Client: The target is a 2Fe-2S ferredoxin-type domain-containing protein from Pseudomonadota: MPPLNIVTFEHNGQTIAVEPGTRLIAAARQAGIFITSDCGGAGECGKCFVTIRDAEAPTPLDLRHVPPDRLVDGARLSCQYIVRRDCSVYIPPGKRRLNRFD

The starting nanobody, numbered sequentially along its chain, is: QVQLVESGGGLVQAGGSLKVSCAASGRTSSTYLMAWFRQAPGKEREFVSGISHSGFAIYADSVKGRFTISRDNTKNTVSLQMDSLKPEDTAVYYCAAISRSGVYVNNYRNVAYWGQGTQVTVSS

The two are predicted to dock like this:
């Protein structure tokens, strides 16, 4: 049984236990945080990127859809980012959708 | 079955330091998140600090900078070093284990296993 990770959401200090292999957008949903996404997690719309401390290297979809200046700051597509270790994530207000879909 | 046993509580003067420890036994694995909660008389248990198996630590705002959580996975122990203690830190301190994913670490309702607690009293 793999160790649980801690994912911390910097905007509100919420912290959840996450099973390794969980997509970051799904971890956020488990914490009640609904990150903007138009493509249902396919990585094609480019709307779901968030800033991750010490982020893993960008994927080809990150390179295609995330602005280059944001990639340098650790922005990654949350729908494609797999949680493999403890991490802290900043989700700006404009990326957190209206939460009416709870 | 998991058993958690706290130790190291006691009486200390304000401004002093104390270290509490938690020994885990039974089916405790390195996969659990470990935490400290505390409960003052008449209050609900409140989150103090948590730590992943890899040593990633989180703290309640009220203790940041004063408390340090650590774990030793070879001894199955979790410790909380408490410095600059205040009378407001007086409480029973509980070791906690969180075994489920998808839950808030700092919500006591999500704790799977509790210790019996150790009293910490900070005098003026």
């Amino acid at each position: 049984m793999p160790p649980l990770n801690i994912v911390t959401f910097e905007h509100n200090g919420q912290t959840i236990a996450v099973e390794p292999g969980t997509r970051l957008i799904a971890a956020a949903r488990q914490a009640g945080i609904f990150i903007t996404s138009d493509c249902g997690g396919a990585g094609e719309c480019g709307k779901c990127f968030v800033t991750i401390r010490d982020a893993e290297a960008p994927t080809p979809l990150d390179l295609r859809h995330v602005p280059p200046d944001r990639l340098v700051d650790g922005a990654r597509l949350s729908c494609q980012y797999i949680v493999r270790r403890d991490c802290s994530v900043y989700i700006p207000p404009g990326k957190r959708r209206l939460n009416r879909f709870d | 079955q998991v058993q958690l046993v706290e130790s190291g509580g006691g009486l200390v003067q304000a401004g002093g330091s104390l270290k509490v420890s938690c020994a885990a036994s039974g089916r405790t694995s390195s996969t659990y998140l470990m935490a400290w909660f505390r409960q003052a008389p008449g209050k609900e248990r409140e989150f103090v600090s948590g730590i992943s198996h890899s040593g990633f630590a989180i703290y309640a705002d009220s203790v940041k900078g004063r408390f340090t959580i650590s774990r030793d996975n070879t001894k199955n122990t979790v410790s909380l070093q408490m410095d600059s203690l205040k009378p407001e830190d007086t409480a029973v301190y509980y070791c906690a284990a969180i075994s489920r994913s998808g839950v808030y670490v700092n919500n006591y309702r999500n704790v799977a296993y509790w210790g019996q607690g150790t009293q910490v009293t900070v005098s003026s």

Consultant: All the structures and binding outcomes here are computed predictions rather than measurements.

Client: What does S101T in CDR3 do?

Consultant: Predicted binding is much weaker. The binder's Ser101 rests against target Val18 and Glu19, and with threonine no reliable complex emerges. The spot may be too tight for an extra methyl group.

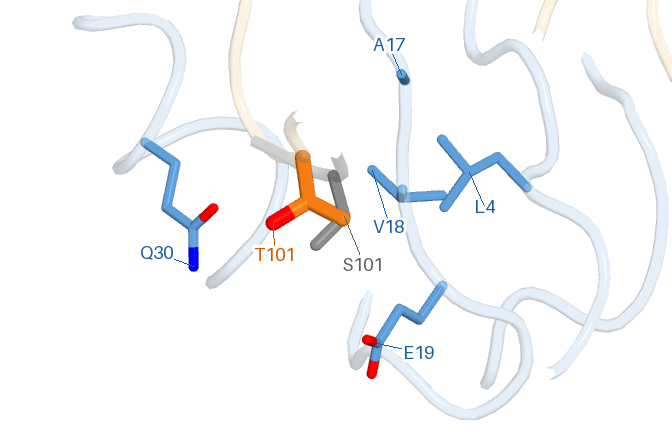
S101T near target Val18 and Glu19, with the old side chain gray, the new one orange and target residues blue. The close-ups each come from a single predicted structure, whose polar contacts are dashed; only those that persist from model to model count as bonds in the text.

Client: How about T31R with L33P, in CDR1?

Consultant: The pair ranks lower. Arg31 keeps threonine's contacts with target Pro3 and Leu4 and adds a hydrogen bond to the Met1 backbone. Pro33 still touches target Leu4 and Ile6 but loses Ala17, while binder Tyr104 and Val105 lose target Ile16. The lost packing may outweigh the gains, though neither mutation is isolated.

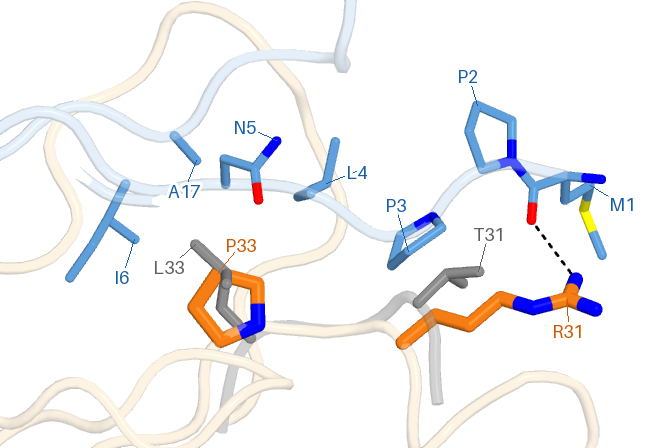
T31R and L33P beside target Met1, Pro3, Leu4, Ile6 and Ala17.

Client: And H53S in CDR2?

Consultant: It is far less likely to bind, by the model. The binder's His53 lies against target Pro3, and the serine variant has no dependable placement. Serine is probably too small to replace that ring-to-ring packing.

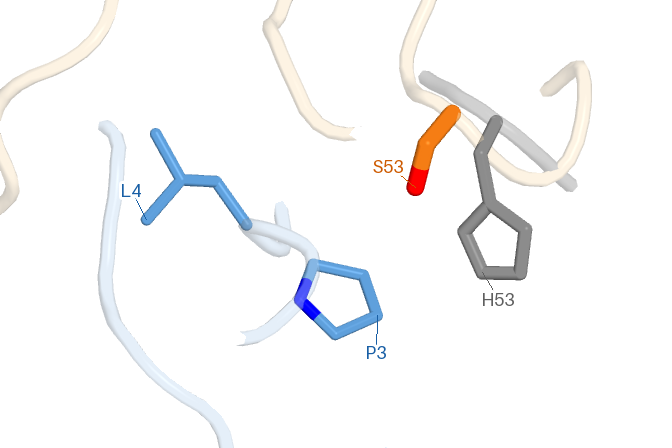
H53S next to target Pro3 and Leu4.

Client: What about L33Y in CDR1, with I98Y and S101Q in CDR3?

Consultant: Predicted affinity decreases sharply, with no credible binding arrangement. Binder Leu33 normally covers target Leu4, Ile6 and Ala17, Ile98 grazes that patch, and Ser101 meets Val18 and Glu19. All three side chains grow, so crowding is plausible, but the blame cannot be assigned.

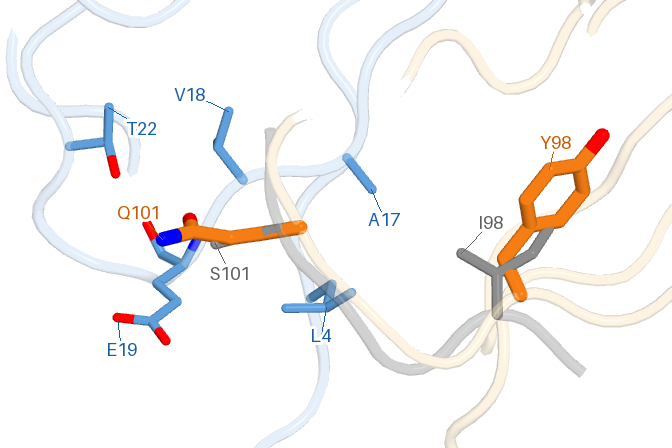
S101Q and I98Y near target Leu4, Ala17, Val18 and Glu19.

Client: What does L33I do alone?

Consultant: It gives a better predicted binder and becomes the working design. Ile33 covers the same target Leu4, Ile6 and Ala17, and binder Ile58 now reaches Ile6 too. Branching closer to the backbone may fit this hydrophobic patch more snugly.

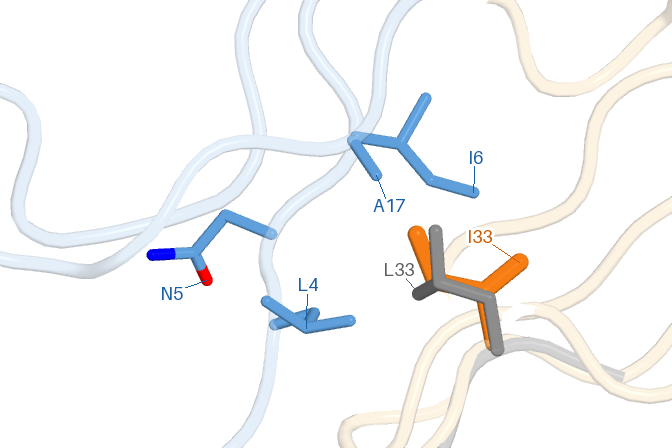
L33I against target Leu4, Ile6 and Ala17.

Client: And the reverse swap in CDR2, I51L?

Consultant: That ranks far lower. Either side chain only brushes target Ile6, though binder Thr31 loses its packing on target Pro3. These contacts hardly explain so large a drop; position 51 may help support the binding loops.

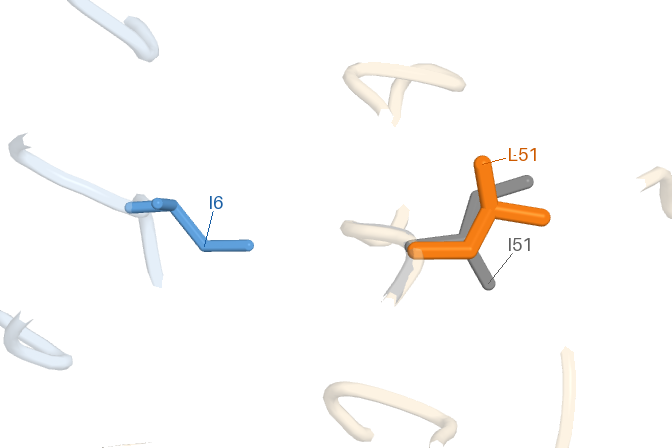
I51L near target Ile6.

Client: How does I98Y fare by itself?

Consultant: Predicted binding is weaker. Binder Ile98 grazes target Leu4 and Ala17, whereas tyrosine grazes only Leu4. The larger ring apparently brings no useful packing.

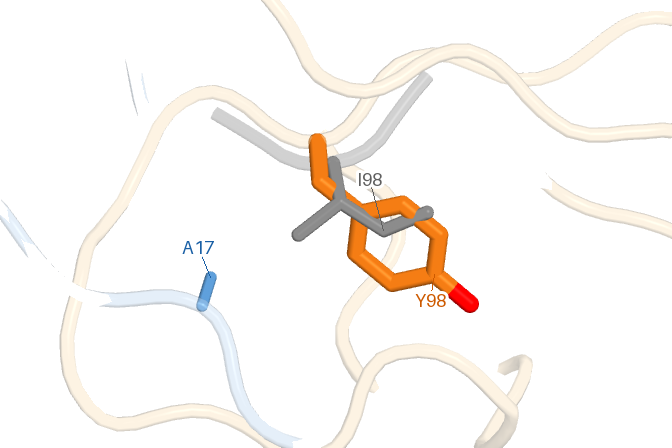
I98Y near target Ala17.

Client: What about S99I with V105A, both in CDR3?

Consultant: The result is a much poorer predicted binder. Position 99 has little contact either way. Ala105 keeps the backbone hydrogen bond to target Thr15 but loses valine's packing on Thr15, Ile16 and Ala17, and binder Tyr104 loses Ile16. Uncovering that strand is a likely cause, although this step cannot separate the mutations.

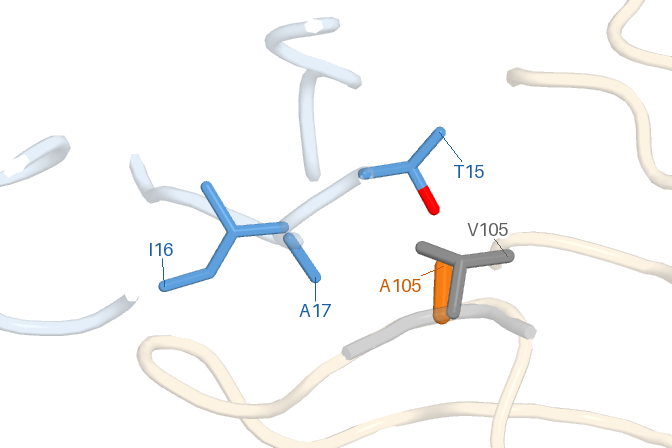
V105A beside target Thr15, Ile16 and Ala17.

Client: And V105F?

Consultant: Predicted affinity decreases. Phe105 packs along target Thr15, Ile16 and Ala17 and also reaches Ile6, but the backbone hydrogen bond to Thr15 disappears. The ring may hold the two backbones apart.

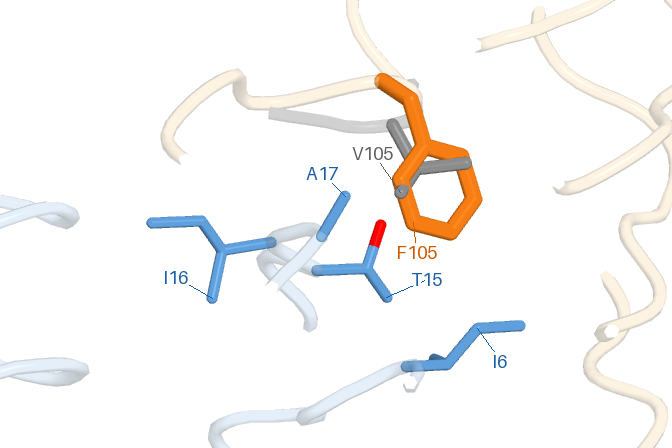
V105F among target Ile6, Thr15, Ile16 and Ala17.

Client: What happens with S52L in CDR2, plus I98V and S99T?

Consultant: They rank far lower, and the binder finds no convincing position. Its Ser52 normally touches target Ile6 and hydrogen-bonds to Asp86, a bond leucine's side chain cannot make. Positions 98 and 99 scarcely meet the target, so S52L is the main suspect, without proof.

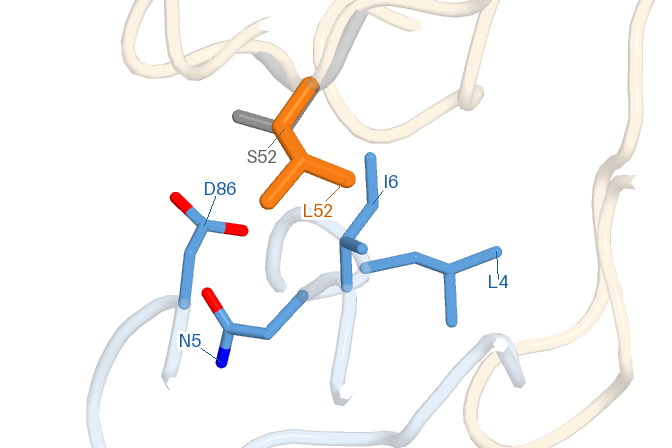
S52L near target Ile6 and Asp86, with the variant laid onto the earlier design's pose.

Client: How about T31F and I33Y in CDR1, with V103I in CDR3?

Consultant: This variant is much less likely to bind, by the model, and yields no trustworthy complex. Binder Thr31 normally sits on target Pro2 and Pro3, Ile33 covers the hydrophobic patch, and Val103 pairs its backbone with target Ala17. Added bulk may obstruct this close approach, but no single mutation is implicated.

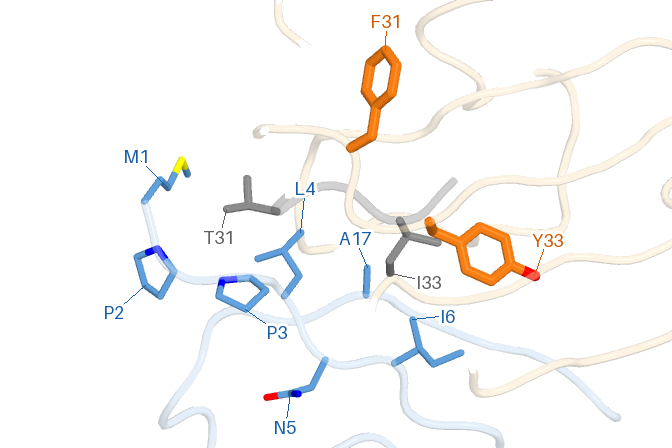
I33Y and T31F near target Pro2, Pro3, Leu4, Ile6 and Ala17.

Client: And I33Q with Y104I?

Consultant: Predicted binding is far weaker, again without a reliable placement. Glutamine brings a polar group to the position facing target Leu4, Ile6 and Ala17. Isoleucine replaces a CDR3 ring that packs on target Gln14, Ile16 and Ala31 and hydrogen-bonds to the Ala31 backbone. Either could be responsible.

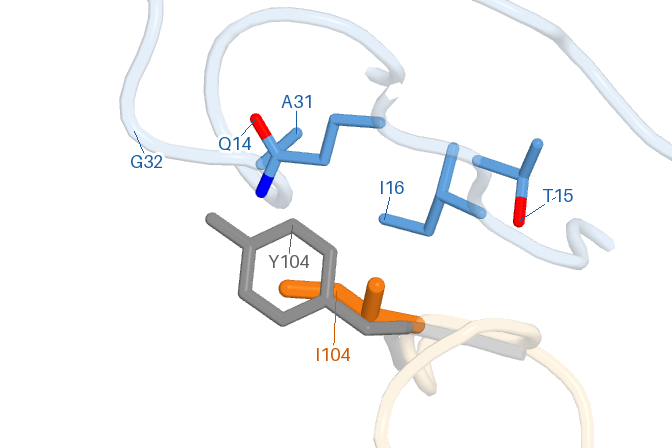
Y104I near target Gln14, Ile16 and Ala31.

Client: What about I58V in CDR2 with G102M in CDR3?

Consultant: Predicted affinity increases, and both join the working design. Val58 retains the contacts with target Ile6 and Thr15. Met102 keeps glycine's backbone bond to target Ala17, adds a backbone hydrogen bond to Gln30, and packs against that helix residue. Reaching the helix could explain the gain, though the mutations only appear together.

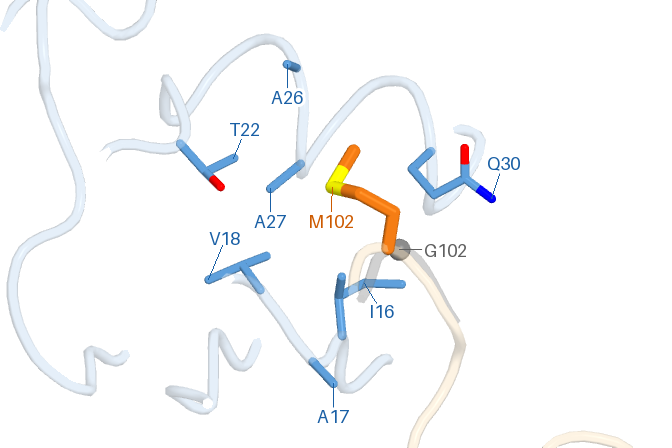
G102M near target Ala17, Ala26, Ala27 and Gln30.

Client: What does S99I do on its own?

Consultant: It ranks about the same and is not kept. Both side chains merely skim target Met1 and Leu4, so the added hydrophobic surface probably has little to cover.

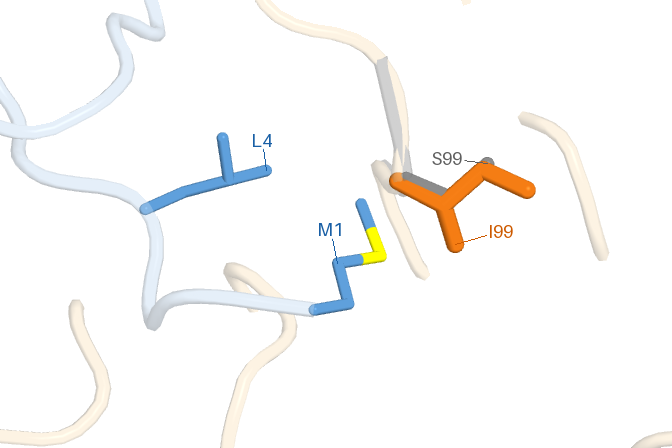
S99I near target Met1 and Leu4.

Client: And N106D in CDR3?

Consultant: Predicted binding is essentially unchanged, so Asn106 stays. Aspartate gives up asparagine's hydrogen bond to the target Gly13 backbone and only brushes Thr15. That bond seems to contribute little.

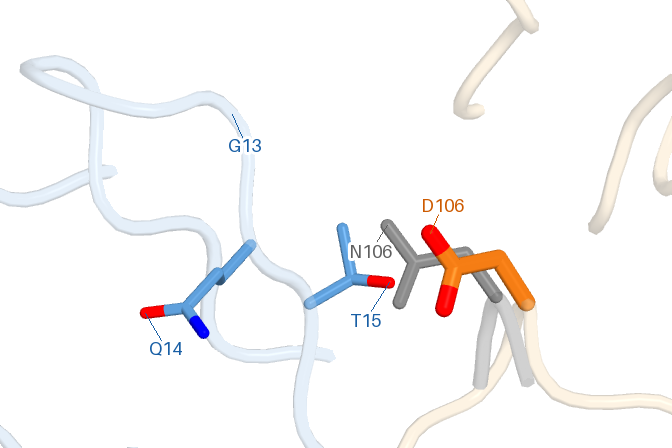
N106D near target Gly13, Gln14 and Thr15.

Client: How does S52Y fare?

Consultant: It is a far poorer predicted binder, with no dependable complex. Serine fits beside target Ile6 while bonding to Asp86. Tyrosine also has a hydroxyl, but probably carries it too far out, on a ring too large for the space.

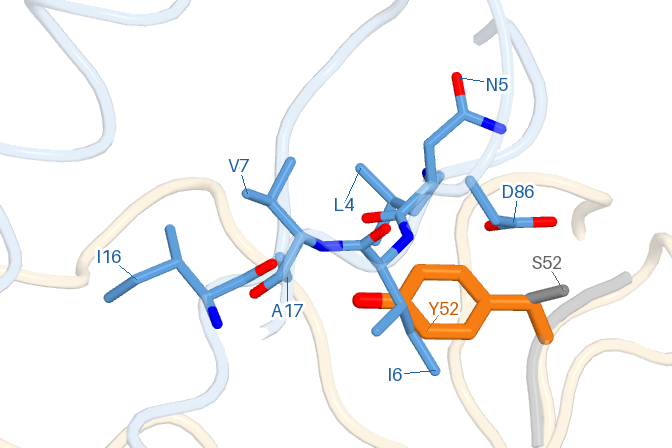
S52Y near target Ile6 and Asp86, with the variant laid onto the earlier design's pose.

Client: And S52W?

Consultant: Predicted affinity decreases greatly. The binder is modelled in a different position, with Trp52 against target Pro58, Leu71 and Val72 instead of Ile6 and Asp86. As with the other bulky replacements, the original site appears to lack room.

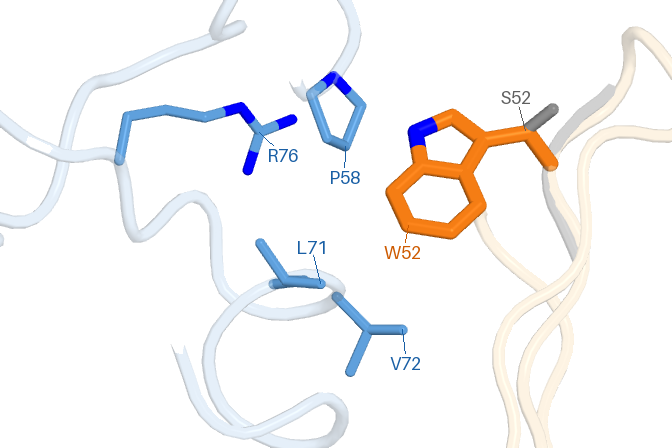
S52W near target Pro58, Leu71 and Val72, with the old binder laid onto the new pose.

Client: What about S99I, Y104L and V105I together in CDR3?

Consultant: The combination is more likely to bind, by the model, and all three enter the working design. Leu104 loses the hydrogen bond to target Ala31 but still packs on Gln14, Ile16 and Ala31. Ile105 keeps its contacts with target Thr15 and Ala17 and reaches Ile6; unlike phenylalanine, it preserves the Thr15 backbone bond. Binder Asn106 also gains a hydrogen bond to that residue's backbone. Ile99 only skims target Leu4 and was neutral alone, so the gain probably comes from 104, 105 or both.

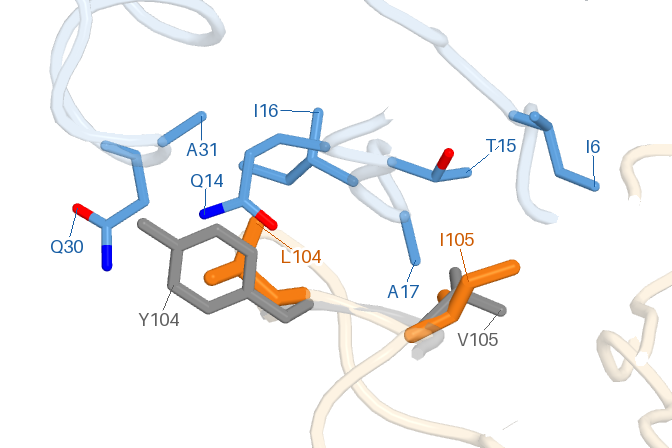
Y104L and V105I among target Ile6, Gln14, Thr15, Ile16, Ala17 and Ala31.

Client: Which design is best overall?

Consultant: This last one, carrying L33I, I58V, S99I, G102M, Y104L and V105I. Its predicted binding is far stronger than the starting design's, and its interface is modelled with confidence.

Its sequence is: QVQLVESGGGLVQAGGSLKVSCAASGRTSSTYIMAWFRQAPGKEREFVSGISHSGFAVYADSVKGRFTISRDNTKNTVSLQMDSLKPEDTAVYYCAAIIRSMVLINNYRNVAYWGQGTQVTVSS

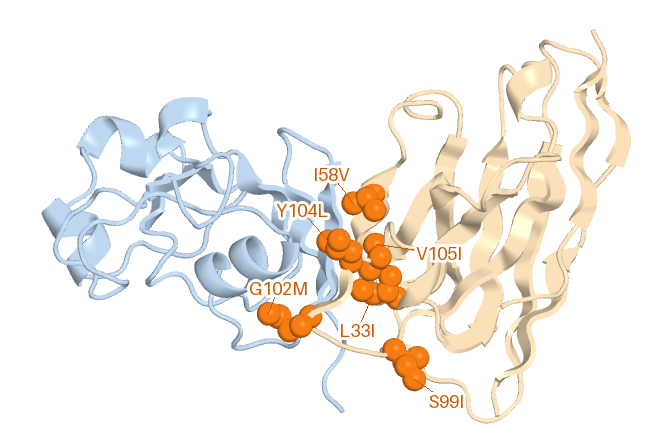
The final complex, with the target pale blue, the binder pale orange and side chains that differ from the start as orange spheres.

Client: So what does this target want from a binder?

Consultant: The predictions favor a CDR3 lying along the target's strand, with backbone hydrogen bonds from binder 102 and 103 to Ala17 and from 105 to Thr15. Around these they favor medium-sized hydrophobic side chains: isoleucine at 33 over target Leu4, Ile6 and Ala17, and isoleucine or valine at 105. The best design also has Met102 against the helix at Gln30, Leu104 against Ile16 and Ala31, and Val58 and Phe56 on Ile6, though their separate contributions are unknown.

Elsewhere in the binder, they favor a small serine at 52, bonding to target Asp86 alongside Ser54, and another at 101, beside Val18 and Glu19. Thr31 and His53 cover target Pro3, and Ile51 is worth keeping despite its slight contact. Positions 99 and 106 look more tolerant.

The changes to avoid, by these predictions, are extra bulk at 52 or 101, a ring at 98 or 105, and shrinking His53. Alanine at 105 and proline, tyrosine or glutamine at 33 are also suspect, though each appears only alongside other mutations.